Engineer: The target is methylated-DNA--protein-cysteine methyltransferase from Gammaproteobacteria.

Target sequence: MPLLFSQKIETPLGRMWITASHRGVCLAEFAGTQRIERESRDLERLFQARTELGENEHTQQAARELTAYFRGERQTFSVALDTPGTDLQRHVWAALRDIPFGTTTHYQALAARINKPAAVRAVAAANGANRVSILIPCHRVIGKDGALTGYGGGLQRKAWLLAHERGERQAVSGLFA

Starting minibinder: MSNEELLARMNRALAQAEAMGDEEGEEFASQIRFYKQELVGGHLSDRMRRISEALIARIEAEYARRQ

Modelled complex:
């Protein structure tokens, strides 16, 4: 049975778990969420694999790149990803990776970019199904009026990430500084 | 404040956060662990220093409120 390796890192937004196959990172998610349990079960099923605590080259690279991101020293990521999903999910996740650091877009524009302008709700659902927080920057998609909409890590974390990328003070939430 | 003084304050705030015993305390602890790791590693920027000082003050206030 193949193995997925999972390690933790500490971040200004709390602990994150990073899980990877031999091909790349398949999960990067904040601890303590119901999402991480469901995502982990789904990945074990999809990969026909078991998860062990430990590191491989991909988890180590992701840990370094995410830490540098939180320091403000890194804006793009080179770590390999291994993200199973539907054709729509994979198209949406690929398009998300093209949204530049410090910028935002909205769901209608994202849907148009992937040639699915009539499927805005399905695109939003695919965005929300992202298991690889930050490395796939789903937090960069907001409402047309600038409203923060759903984010698996919570709206406080989404606001923090957006302010961080714009170089602004991080006083946007009561729990995160 | 010197790095030694800041590290001592971080260690005290971390112990306070761990003593809270709930999810909020663990989130505070994770944040302090990050800034502590950056201070010890020589990667704590002036901006990160200001953020960590504000975080310490918040932890101290919340810990005191629970007493």
């Amino acid at each position: 049975m193949p193995l997925l390796f999972s390690q933790k890192i500490e971040t200004p937004l709390g602990r994150m778990w990073i899980t990877a196959s031999h091909r790349g990172v398949c999960l990067a998610e904040f601890a303590g969420t119901q999402r991480i349990e469901r995502e982990s079960r789904d990945l074990e099923r999809l990969f026909q694999a078991r998860t062990e605590l430990g590191e491989n080259e991909h988890t180590q690279q992701a840990a370094r790149e995410l830490t540098a991101y939180f320091r403000g020293e890194r804006q793009t990521f080179s770590v390999a990803l291994d993200t199973p999903g539907t054709d729509l999910q994979r198209h949406v996740w690929a398009a998300l990776r093209d949204i530049p650091f410090g910028t935002t877009t909205h769901y209608q524009a994202l849907a148009a970019r992937i040639n699915k302008p009539a499927a805005v709700r399905a695109v939003a659902a695919a965005n929300g199904a992202n298991r690889v927080s930050i490395l796939i920057p789903c937090h960069r998609v907001i409402g047309k009026d600038g409203a923060l909409t759903g984010y698996g890590g919570g709206l406080q974390r989404k606001a923090w990430l957006l302010a961080h990328e714009r170089g602004e003070r991080q006083a946007v939430s009561g729990l995160f500084a | 404040m010197s790095n030694e003084e800041l590290l001592a304050r971080m260690n005290r705030a971390l112990a306070q956060a761990e003593a809270m015993g709930d999810e909020e305390g663990e989130e505070f602890a994770s944040q302090i662990r990050f800034y502590k790791q950056e201070l010890v590693g020589g990667h704590l920027s002036d901006r990160m220093r200001r953020i960590s000082e504000a975080l310490i003050a918040r932890i101290e206030a919340e810990y005191a409120r629970r007493q």

Analyst: The structures and binding outcomes here are all computed predictions, with no measurements behind them.

Engineer: Would swapping the starting binder for the p.Ile51Gln variant improve our hit?

Analyst: Yes, a large predicted improvement, making it the current lead. Ile51, in binder helix 3, rests against target Ala177, while glutamine brushes target Trp160, Gln170 and Ala177. A polar side chain may suit this spot better, though such light contacts hardly explain the size of the gain.

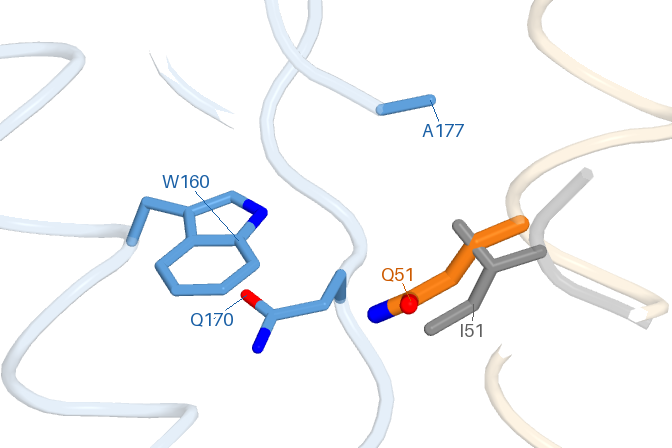
The p.Ile51Gln replacement, old side chain gray and new orange, with target Trp160, Gln170 and Ala177 in blue. These views use one predicted model apiece and draw its polar contacts as dashes; some don't hold up in repeat predictions, and the text doesn't count them.

Engineer: Suppose someone swaps in p.Phe34Ser. Is that an upgrade?

Analyst: No, a large predicted downgrade. Phe34, in binder helix 2, lies against target Glu10, Thr11, Pro12 and Phe70. With serine, the binder has no reliable placement, probably because a small polar group cannot cover that patch.

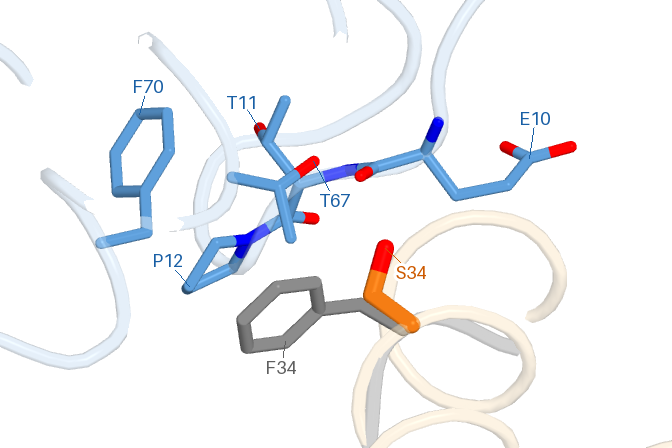
The p.Phe34Ser variant overlaid on the earlier pose, with target Glu10, Thr11, Pro12 and Phe70.

Engineer: What's the verdict on p.Glu27Gln together with p.Arg50Val?

Analyst: Favourable: predicted binding improves, and both carry forward. Binder Glu27 forms a salt bridge with target Arg157 and touches Leu175, whereas glutamine hydrogen-bonds to Arg157 and the target's Leu13 backbone. Binder position 50 has no lasting contact either way. Elsewhere, binder Phe28 meets target Gly174, and binder Gln31 trades contact with target Phe176 for a hydrogen bond to the Pro12 backbone. Neither replacement can be credited alone.

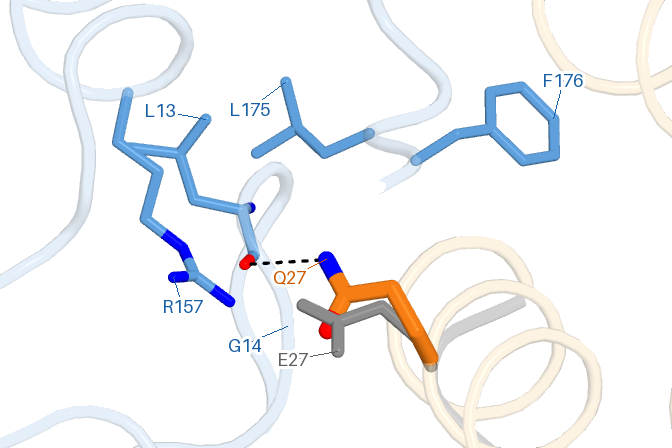
The p.Glu27Gln replacement among target Leu13, Arg157 and Leu175.

Engineer: Would moving to p.His43Asn improve on the current lead?

Analyst: No, it's predicted to be a lateral change, so histidine stays. Either residue in this binder loop leans on target Arg71. Binder Arg33 gains a salt bridge to target Glu10, and binder Arg58 settles against target Val172, without evident benefit.

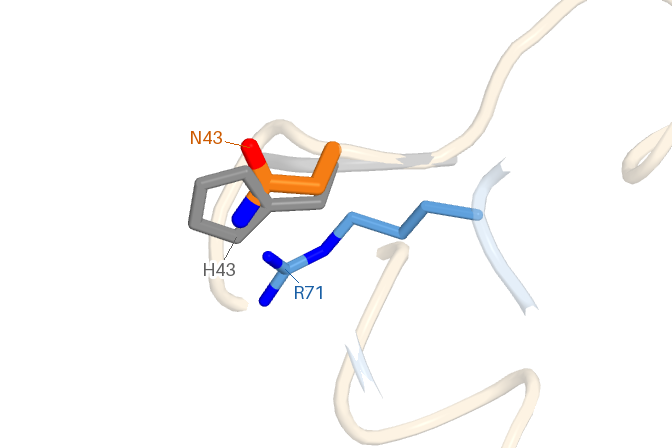
The p.His43Asn replacement beside target Arg71.

Engineer: Would p.Met48Gln be an upgrade?

Analyst: No, a steep downgrade in modelled binding. Met48, in binder helix 3, sits against target Arg71. The variant docks differently, with glutamine hydrogen-bonding to the backbone of target Thr104. Methionine's nonpolar contact may help hold the original arrangement.

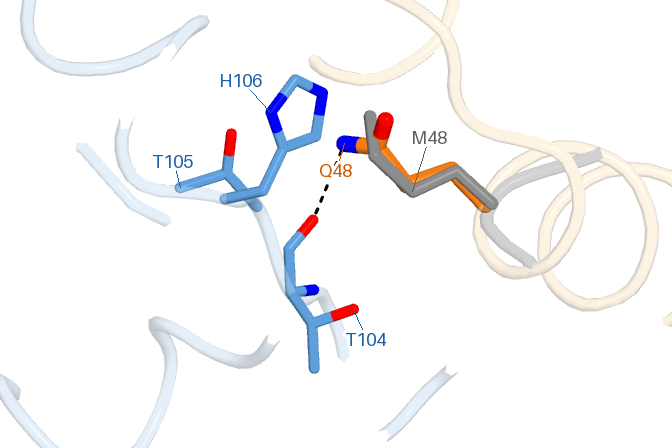
The p.Met48Gln replacement near target Thr104, Thr105 and His106, with the old binder overlaid on the new pose.

Engineer: What's the verdict on p.Glu23Asn?

Analyst: Unfavourable, with much weaker predicted binding. Binder Glu23 only grazes target Gly32, and asparagine keeps no steady partner. Binder Glu38 also loses its packing against target Arg71, but these changes leave so large a drop mostly unexplained.

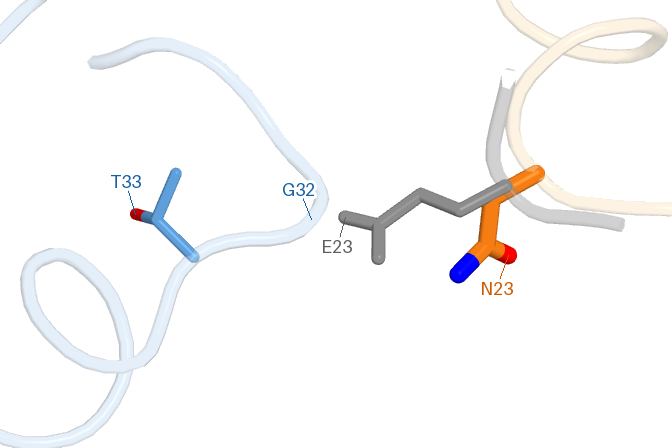
The p.Glu23Asn replacement near target Gly32 and Thr33.

Engineer: Would the p.Glu24Asp variant improve our hit?

Analyst: No, the prediction is a sideways move, and glutamate stays. Binder Glu24 rests on target Phe176, which the shorter aspartate scarcely reaches, and binder Phe28 loses target Gly174. Neither contact seems decisive.

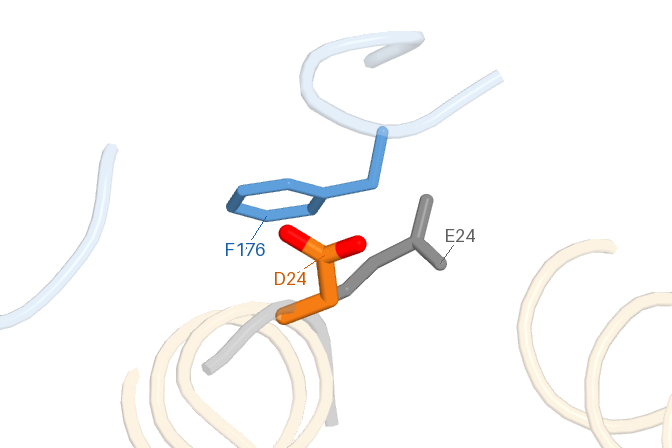
The p.Glu24Asp replacement beside target Phe176.

Engineer: Suppose the step is p.Gln37Leu. Is that an upgrade?

Analyst: No, a major computed downgrade. Binder Gln37 just skims target Glu10, yet leucine leaves no dependable docking. A polar group may be preferable beside that acid, though the contact alone is too slight to explain this.

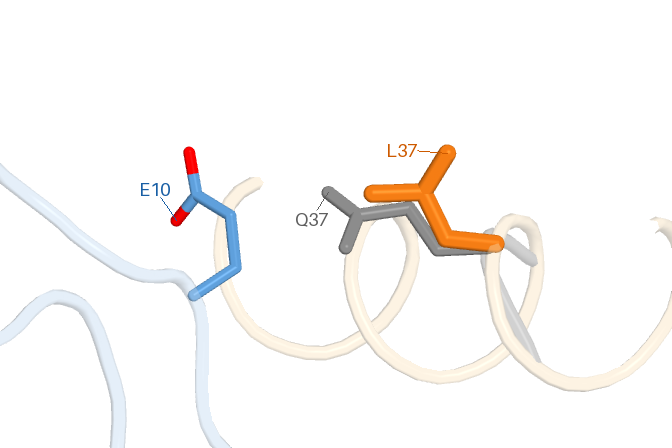
The p.Gln37Leu variant overlaid on the earlier pose, beside target Glu10.

Engineer: How does p.Ser30Arg fare?

Analyst: Unfavourably, with far weaker binding expected. Binder Ser30 hydrogen-bonds to target Glu10 and the Arg15 backbone, nestling against Gly14 and Arg15. Arginine yields no convincing complex, presumably because it is too large for that close approach.

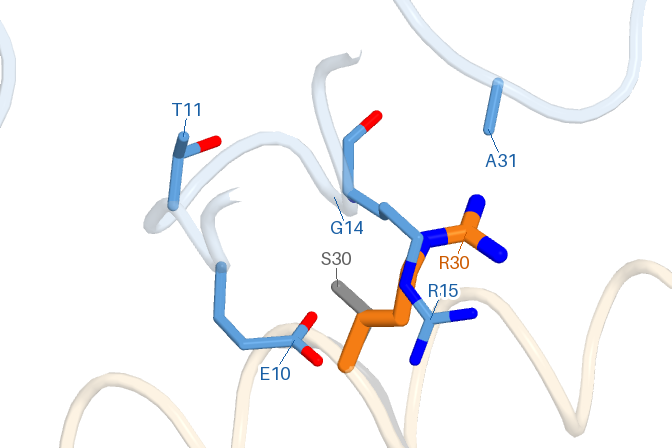
The p.Ser30Arg variant overlaid on the earlier pose, with target Glu10, Gly14 and Arg15.

Engineer: Would trading the current lead for p.Glu24Lys improve things?

Analyst: No, a severe predicted setback. Binder Glu24 lies against target Phe176, but the lysine variant cannot be placed with confidence. Since aspartate is tolerated, the positive charge or extra length may be responsible.

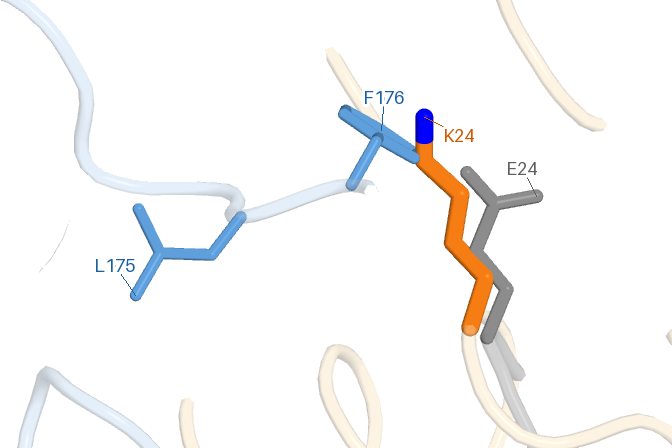
The p.Glu24Lys variant overlaid on the earlier pose, with target Leu175 and Phe176.

Engineer: Suppose someone puts in p.Ser30Asn. Is that an upgrade?

Analyst: No, a large predicted downgrade. Serine's snug, hydrogen-bonded fit against target Glu10, Gly14 and Arg15 gives way to an uncertain placement. Asparagine can hydrogen-bond too, so even modest extra bulk appears to be too much.

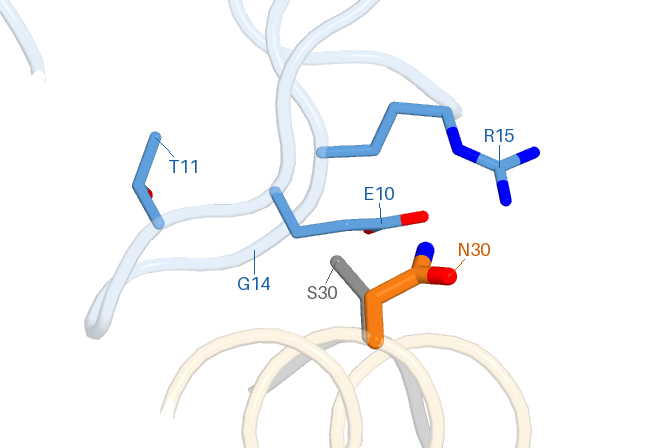
The p.Ser30Asn variant overlaid on the earlier pose, with target Glu10, Gly14 and Arg15.

Engineer: What's the verdict on p.Arg58Ala?

Analyst: Favourable: modelled binding improves, and this becomes the current lead. Arg58, in binder helix 3, only brushes target Val172, Ser173 and Gly174, and alanine just grazes Ser173. Shedding a flexible, charged side chain that contributes little may help, as may alanine's preference for helices.

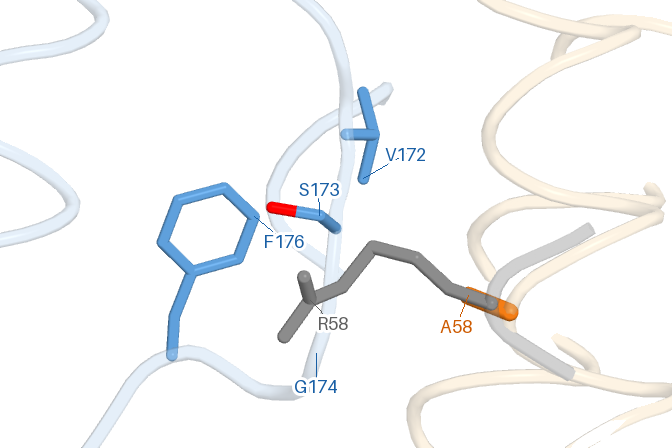
The p.Arg58Ala replacement near target Val172, Ser173 and Gly174.

Engineer: Would switching to p.Phe34Leu improve our hit?

Analyst: No, a large computed setback. Phenylalanine spans target Glu10, Thr11, Pro12 and Phe70, while leucine gives no trustworthy pose. Taken with serine, this suggests that the broad, flat ring matters beyond being hydrophobic.

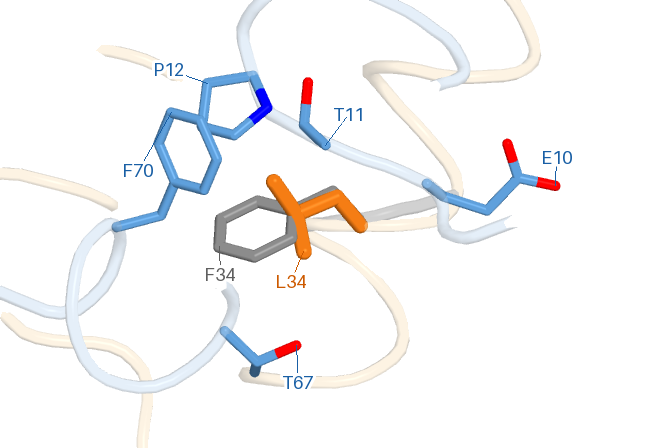
The p.Phe34Leu variant overlaid on the earlier pose, with target Glu10, Thr11, Pro12 and Phe70.

Engineer: Would p.Glu24Gln be an upgrade?

Analyst: No, more of a wash in the predictions, so it isn't kept. Binder Glu24 now rests on target Leu175, which glutamine touches only lightly. Binder Gln27 shifts its hydrogen bonding from target Phe176 to Leu13 and Arg157, and binder Arg47 gains a hydrogen bond to target Gln170. A negative charge at position 24 seems dispensable.

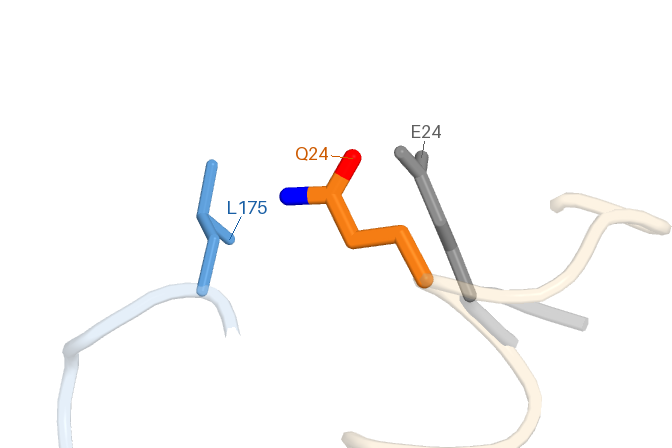
The p.Glu24Gln replacement beside target Leu175.

Engineer: And the verdict on p.Gln27Ser?

Analyst: Neutral. Predicted binding is about the same, and glutamine stays. Binder Gln27 lies against target Leu175 and Phe176, hydrogen-bonding to the latter's backbone, while serine meets target Ala177. Binder Gln31 loses its hydrogen bond to target Pro12. The target's tail may accommodate several arrangements.

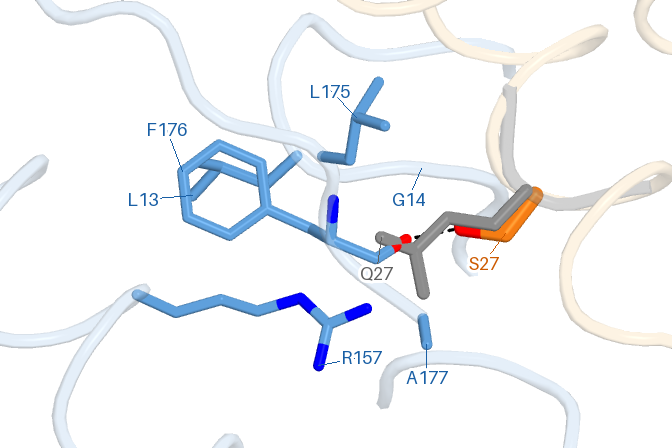
The p.Gln27Ser replacement near target Leu175, Phe176 and Ala177.

Engineer: Would swapping the current lead for p.His43Tyr improve it?

Analyst: No, a predicted setback. Both rings rest on target Arg71. With tyrosine, binder Gln31 gains contact with target Phe176, but binder Gln27 loses target Leu175 and its hydrogen bond to Phe176. Since asparagine is tolerated, the larger ring may be nudging the binder out of position.

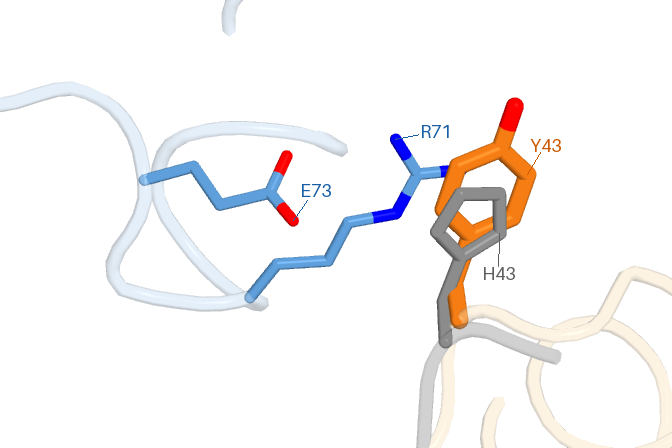
The p.His43Tyr replacement beside target Arg71 and Glu73.

Engineer: Which design ranks highest overall?

Analyst: The one carrying p.Glu27Gln, p.Arg50Val, p.Ile51Gln and p.Arg58Ala. It is predicted to bind far better than the start, with a confidently modelled interface.

Its sequence: MSNEELLARMNRALAQAEAMGDEEGEQFASQIRFYKQELVGGHLSDRMRVQSEALIAAIEAEYARRQ

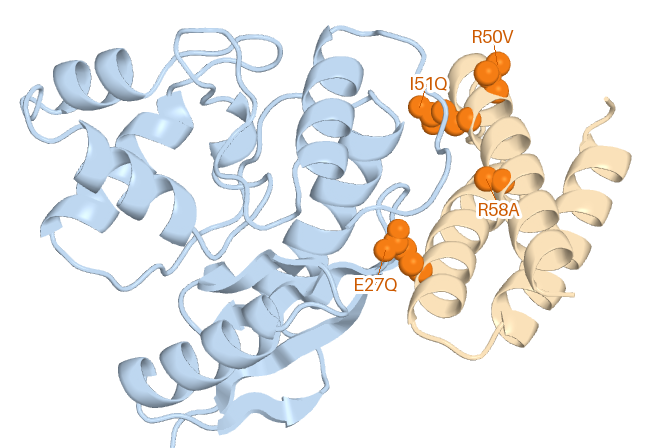
The whole complex, target pale blue and binder pale orange, with side chains that differ from the start as orange spheres.

Engineer: What does this target want from a binder?

Analyst: The predictions favour binder helix 2 lying closely along target Glu10 to Arg15. That calls for a small hydrogen-bonding serine at binder position 30 and a phenylalanine ring at 34, with binder Gln31 and Tyr35 against target Pro12. Target Arg71 is met by binder Glu38 through a salt bridge, by nonpolar Met48, and by histidine or asparagine at 43.

Binder positions 24, 27 and 28 meet the target's tail, where the predictions allow some variety: glutamate, aspartate or glutamine at 24, and glutamine or serine at 27. They also favour polar glutamine at binder position 51, small alanine at 58, and keeping Glu23 and Gln37 despite their light contacts.

In the binder, they argue against larger residues at 30, losing the ring at 34, lysine at 24, glutamine at 48 and, less strongly, tyrosine at 43.